A tyrosine in a loop of the DUF1798 family protein from Bacillaceae marked the site, together with two neighboring helical phenylalanines and several charged side chains. The binder was a helical miniprotein of 93 residues. Every structure and every verdict on binding here came from computation, not from experiment.

Target sequence: MYEQLRRLTNELLKYNDEILQIAEKAVNSHEQPDFFQQVKPFADAVSQTVEKWRQEALAWIRTERPQHVHSQQIEATSENIEKIVVEAFYPAVKLRRLKQFHQSIDYTLTLVSERLEMRSNQ

Starting binder: MKKKAIENIKKIMKALAKFIEERGIELSEEAKKVIKDVLEALDKGDPKAIIKLIKVLKLFLSREGIASNGEVRRLIKKLEQYLKELEEEEKKK

Computed backbone of the complex, before any changes:
Amino acid sequence: MYEQLRRLTNELLKYNDEILQIAEKAVNSHEQPDFFQQVKPFADAVSQTVEKWRQEALAWIRTERPQHVHSQQIEATSENIEKIVVEAFYPAVKLRRLKQFHQSIDYTLTLVSERLEMRSNQ
Amino acid sequence: MKKKAIENIKKIMKALAKFIEERGIELSEEAKKVIKDVLEALDKGDPKAIIKLIKVLKLFLSREGIASNGEVRRLIKKLEQYLKELEEEEKKK
């Protein structure tokens, strides 16, 4: 039960790490990305996963009422991923600010993953 | 409705480009490429690409200190208004 939410959460954890790696590379290399060939395909894939995850997580919260996980965190995490996924490719990105978003996103995704594991052990 | 927001964004992008050229404002090659990509997304009528690329453009204009120019600020504010309309129309789908 909730296996799809668990898979989507793990997928977003991987995307969040990829976004940080992309940003570190962009800042160091100063290479201009190809928006239509590189940025858009990645951003669209991440956005699709985020939207599915958001819907599944909100439904999970309504049904199971997991401890210390609230709908506002799900909405904020979804918005933060959408904000940084494109910006990460461009050398204009402020790496410190992006790292703060990465940390906030990672915290919420990890919290969701932990609550799902607690339910599966019960 | 989506078509009207895109047409208004086109008008503002053209006004911005004209202002930059007339005032001799120097843009980085990266910022010029983003403007070109914005115009291509507008020609394609791709609202998700338009939204994403305009947010990138704002990053470059801010980094290069151009966003503080009074006319540039005014055009960016109008652009943000129409971008918000486009975003809301995309959420309804």

At the start, binder helix 2 laid E30 and K33 against target Q32, V34 against target Y90, and D37 and E40 against target F36. The binder's loop residue D46 formed a salt bridge with target K40. From helix 3, A49, K52 and L53 met target F35, while V56, L59, F60 and R63 followed the target from E87 to A92. Each candidate was made from the template, meaning the best design up to that point.

With D37V+L53M, predicted binding weakened sharply. D37 had rested on target F36 and L53 on target F35, but the candidate could not be placed reliably on the target. Either mutation may have spoiled the fit around the two rings.

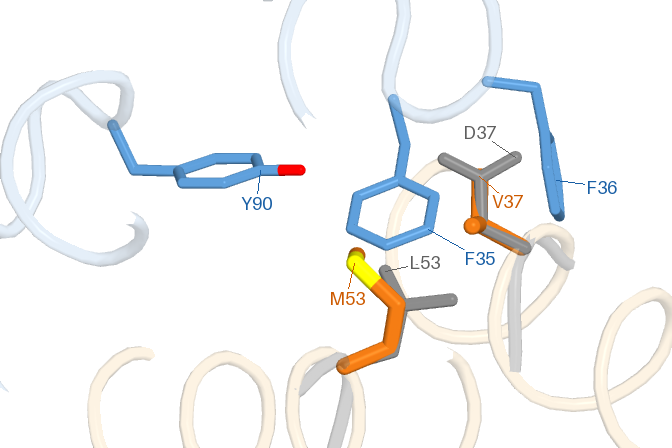
D37V+L53M laid onto the template's pose, with old side chains gray, new ones orange and target F35, F36 and Y90 blue. Here and below, any dashes link polar atoms that lie close in one sampled model; the text counts only contacts that most of the models share.

The E30I+F60Y variant's predicted affinity stayed about level with the template. I30 touched target Q32 and P91 but lacked E30's backbone hydrogen bond. Y60 kept the phenylalanine's contacts with target Y90 and A92 and added a hydrogen bond to the latter's backbone. Gains and losses may have canceled, and neither mutation was kept.

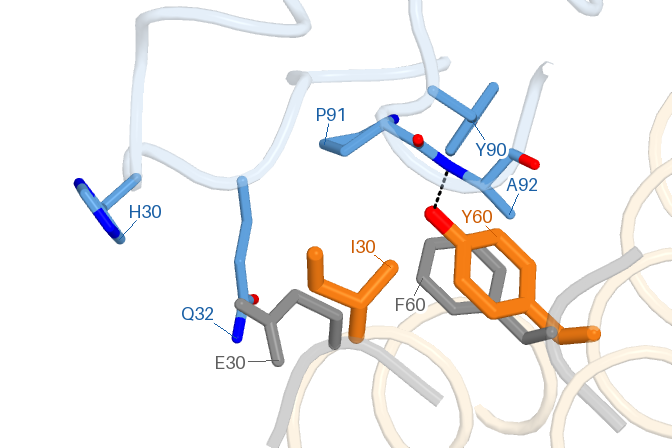
E30I+F60Y beside target Q32, Y90, P91 and A92.

Once the binder acquired K33M+L53Y, the complex was expected to be much less stable. K33 had touched target Q32 and L53 target F35, and no trustworthy pose emerged without them. A tyrosine may have been too bulky for the leucine's place, though it was not tried alone.

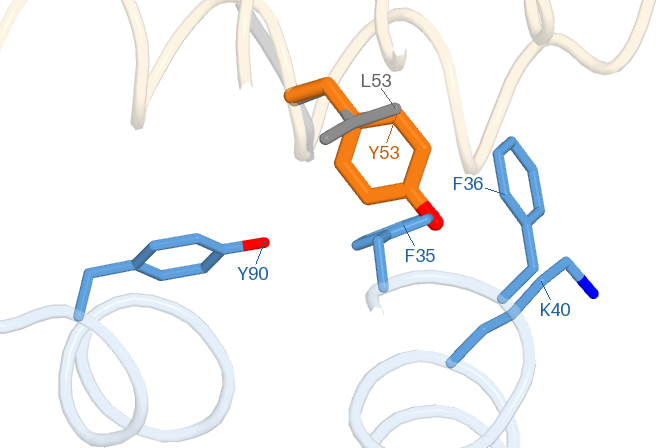
L53Y overlaid on the template's pose near target F35, F36, K40 and Y90.

With A49F+K52M, modelled binding fell steeply. F49 reached beyond target F35 to K40 and D44. K52 had touched target F35, A43 and V86 and paired with target D44, whereas M52 kept only the valine contact. Binder D46 also lost its salt bridge to target K40, suggesting that hydrophobic bulk had disrupted a charged patch.

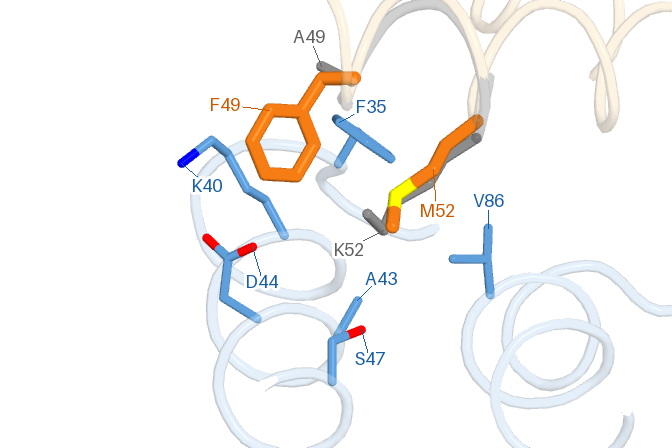
A49F+K52M among target F35, K40, A43, D44 and V86.

The V34N+A49V variant's computed affinity sank far below the template's. Polar N34 gave up the valine's contact with target Y90, and V49 met target F36 and K40 instead of F35. The binder shifted and lost contacts with target Q32, perhaps because it had shed a hydrophobic support, or because branched valine fitted poorly in alanine's place.

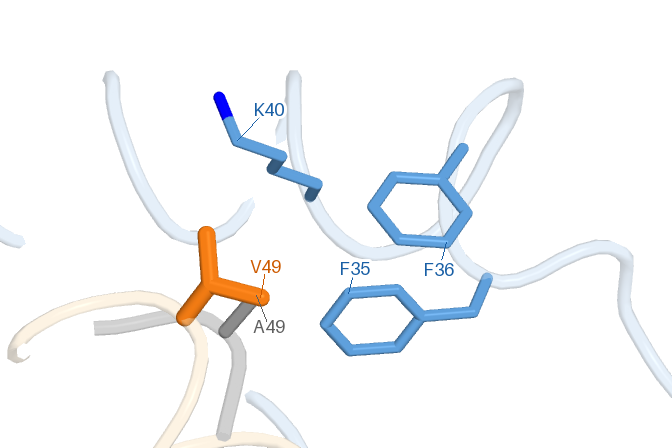
A49V next to target F35, F36 and K40.

Given E40R+A49S, the complex was predicted to be about as stable as before. R40 still leaned on target F36 despite the reversed charge, and S49 still touched target F35. Serine was probably small enough to stand in for alanine. The template was unchanged.

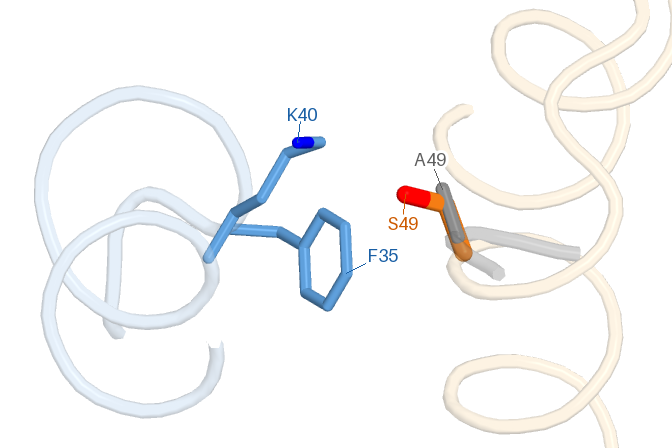
A49S with target F35 and K40.

With K52V+L53R, predicted binding dropped heavily, and the binder found no dependable position. Both original residues had touched target F35. Arginine would have brought a charge to a hydrophobic contact, and valine could not replace the lysine's salt bridge to target D44, so either could have been responsible.

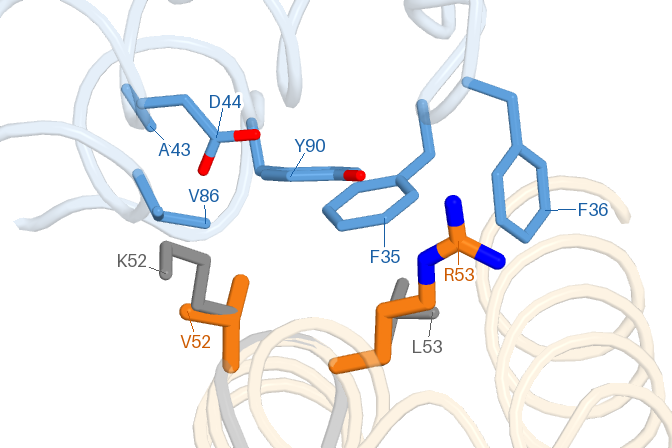
K52V+L53R superimposed on the template's pose by target F35, A43, D44 and V86.

The E22D+L59M variant's modelled affinity remained close to the template's. Binder position 22 made no lasting target contact with either side chain. M59 kept the leucine's contact with target E87 and added target Y90, but helix 2 lost contacts with target Q32. The exchange appeared even and was not carried forward.

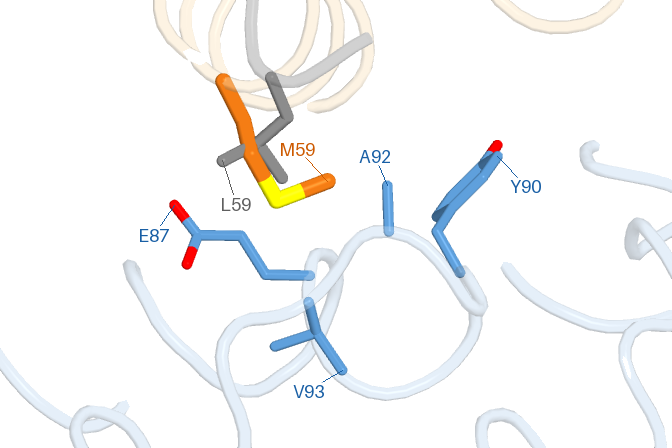
L59M alongside target E87, Y90, A92 and V93.

When the binder took on F60H+R63F, the complex was expected to be less stable. H60 still met target Y90 and A92, and F63 still met target A92, so the local contacts explained little. Farther away, binder E30 lost its backbone hydrogen bond to target Q32, and binder K33 lost touch with the same residue.

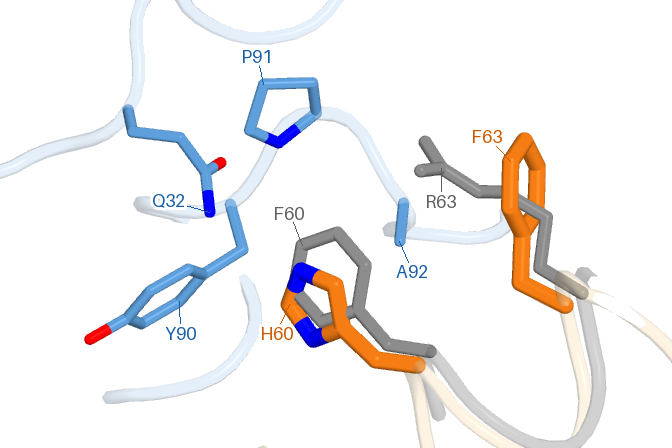
F60H+R63F facing target Q32, Y90, P91 and A92.

With D37H+A49V, computed binding became much weaker. D37 had lain against target F36 and A49 against target F35, and the candidate gave no credible pose. Larger side chains may have crowded the phenylalanines, although the two mutations' effects could not be separated.

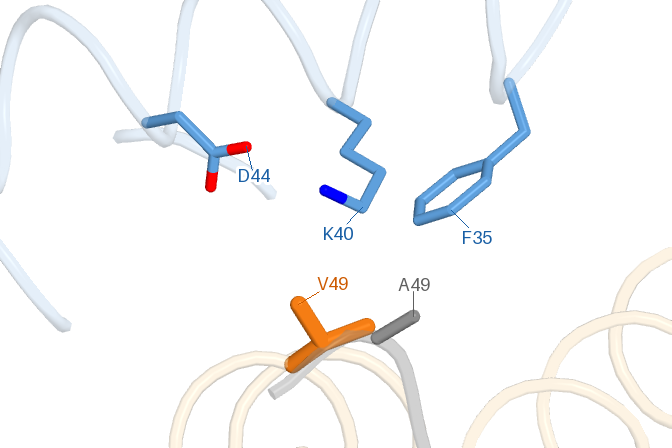
A49V near target F35, K40 and D44.

The E30N+L59R variant's predicted affinity roughly matched the template's. N30 hydrogen-bonded to target Q32 and, unlike the glutamate, to the backbone of target P91. R59 turned the leucine's contact with target E87 into a salt bridge. Binder D37, K52 and V56 each lost an aromatic contact, however, which may have offset the polar gains. The template stood.

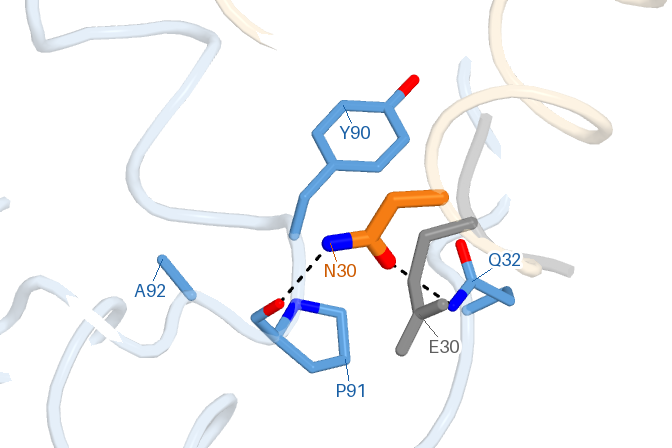
E30N by target Q32, Y90 and P91, with the old binder laid onto the new pose.

Once the binder acquired M1S+F60Q, the complex was predicted to be more stable, and this candidate became the template. Binder position 1 had no steady contact before or after, making F60Q the likelier cause. F60 had pressed on target Y90 and A92, whereas Q60 only grazed target Q32 and A92. Binder R63 now hydrogen-bonded to the backbone of target A92 and V93, and binder L59 moved from target E87 to K94. Removing the ring may have let helix 3 settle better against this loop.

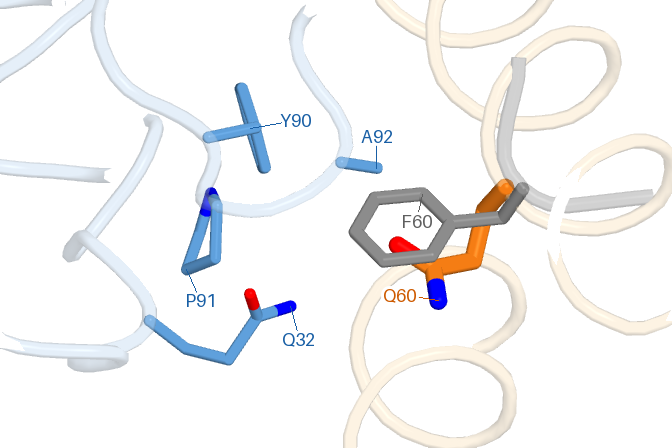
F60Q opposite target Q32, Y90, P91 and A92.

With A41Y+K44M, modelled binding weakened greatly. Both original residues had only brushed target F36, and the candidate had no reliable placement. A large ring at binder position 41 may have lacked room, but there were no new contacts to confirm it.

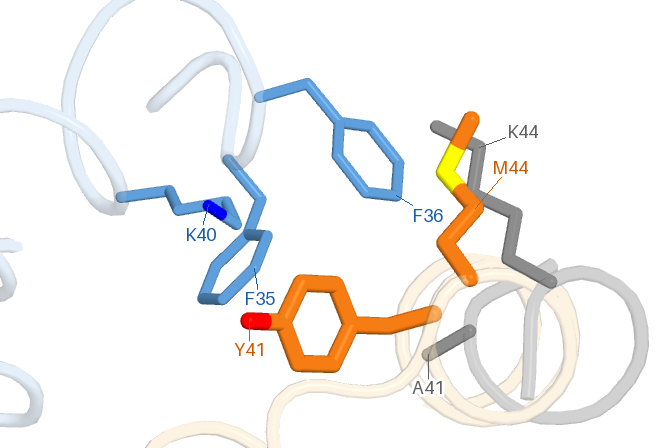
A41Y+K44M close to target F35, F36 and K40.

The I20L+K52W variant's predicted affinity rose above the template's, and both mutations were carried forward. Binder position 20 stayed clear of steady target contact, which pointed to the tryptophan. W52 gave up the lysine's contact with target F35 and its salt bridge to target D44 but stayed on target A43 and V86, where a broad ring plausibly covered the small hydrophobic side chains better. Binder K48 also gained a salt bridge with target E82.

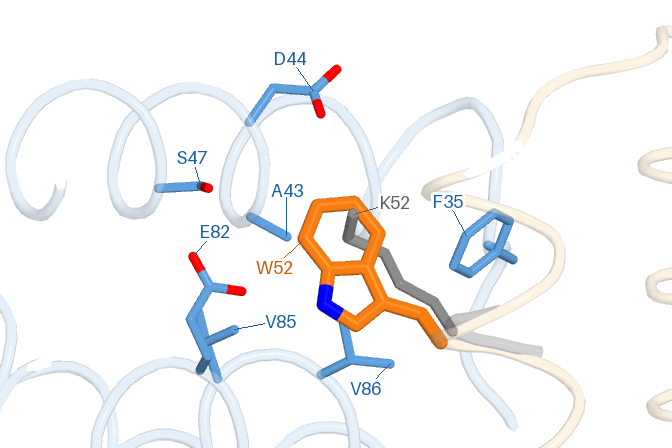
K52W amid target F35, A43, D44, E82 and V86.

Given E29P+L59M, the complex was expected to be about as stable as before. Neither residue at binder position 29 held a target contact. L59 had touched target A92 and K94, while M59 touched target E87, A92 and V93. One flexible hydrophobic side chain seemed to serve as well as another, and the template was retained.

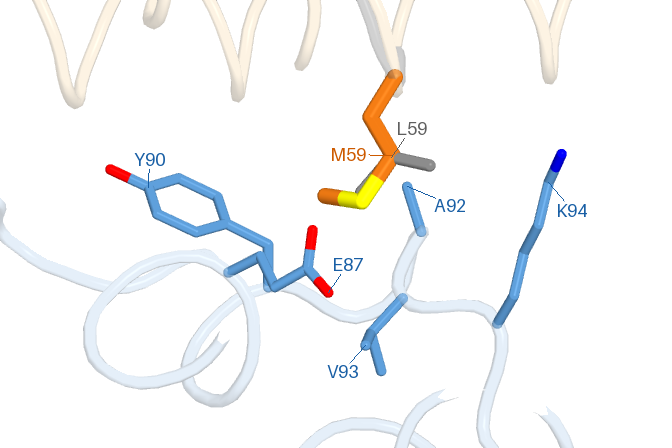
L59M with target E87, A92, V93 and K94.

With E30N+A41W, predicted binding weakened. N30 stayed on target Q32 and added a backbone hydrogen bond. W41 reached target F35, F36 and K40, well beyond the alanine's glancing contact, but binder D37 and E40 came off target F36. The tryptophan may have displaced its neighbors.

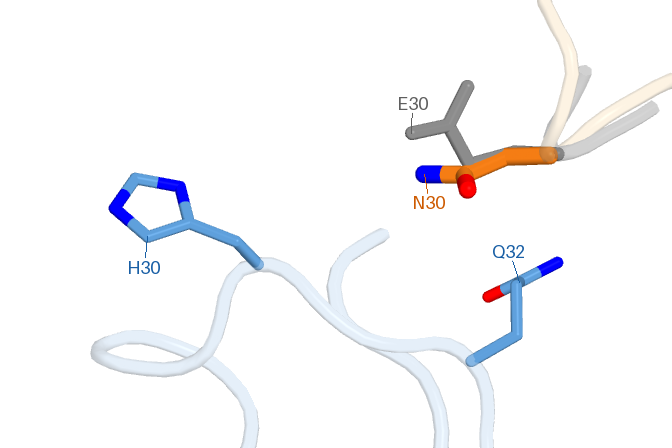
E30N beside target H30 and Q32.

The best design overall carried M1S+I20L+K52W+F60Q. It was predicted to bind far better than the starting binder, with a confidently modelled interface.

Final binder: SKKKAIENIKKIMKALAKFLEERGIELSEEAKKVIKDVLEALDKGDPKAIIWLIKVLKLQLSREGIASNGEVRRLIKKLEQYLKELEEEEKKK

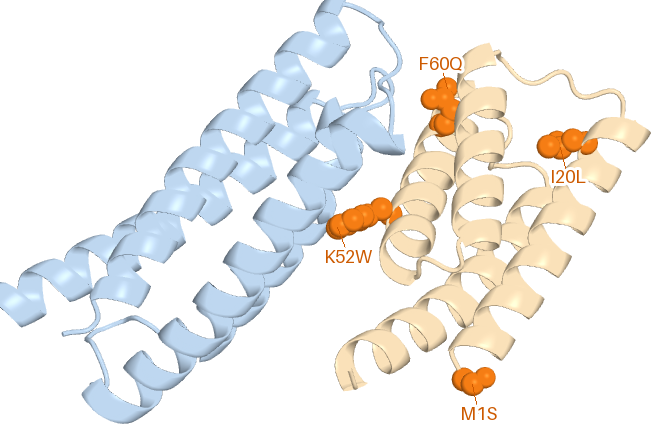
The final complex, with the target pale blue, the binder pale orange and side chains that differ from the start as orange spheres.

The predictions favored an interface carried mainly by binder helix 3: a small residue at 49 and leucine at 53 against target F35, tryptophan at 52 over target A43 and V86, and the unvaried V56 on target Y90. At the target loop they favored glutamine over an aromatic ring at binder position 60, with arginine at 63 to hydrogen-bond to the backbone. Binder D46 and K48 supplied charges complementary to target K40 and E82, while binder D37 and E40 covered target F36. Binder positions 30 and 59 accepted both polar and hydrophobic side chains.

The predictions disfavored replacing binder L53 or D37, putting branched or bulky residues at 49, and putting large rings at 41, though each warning rested on paired mutations. Around the target's two phenylalanines, they favored preserving the existing fit over adding bulk.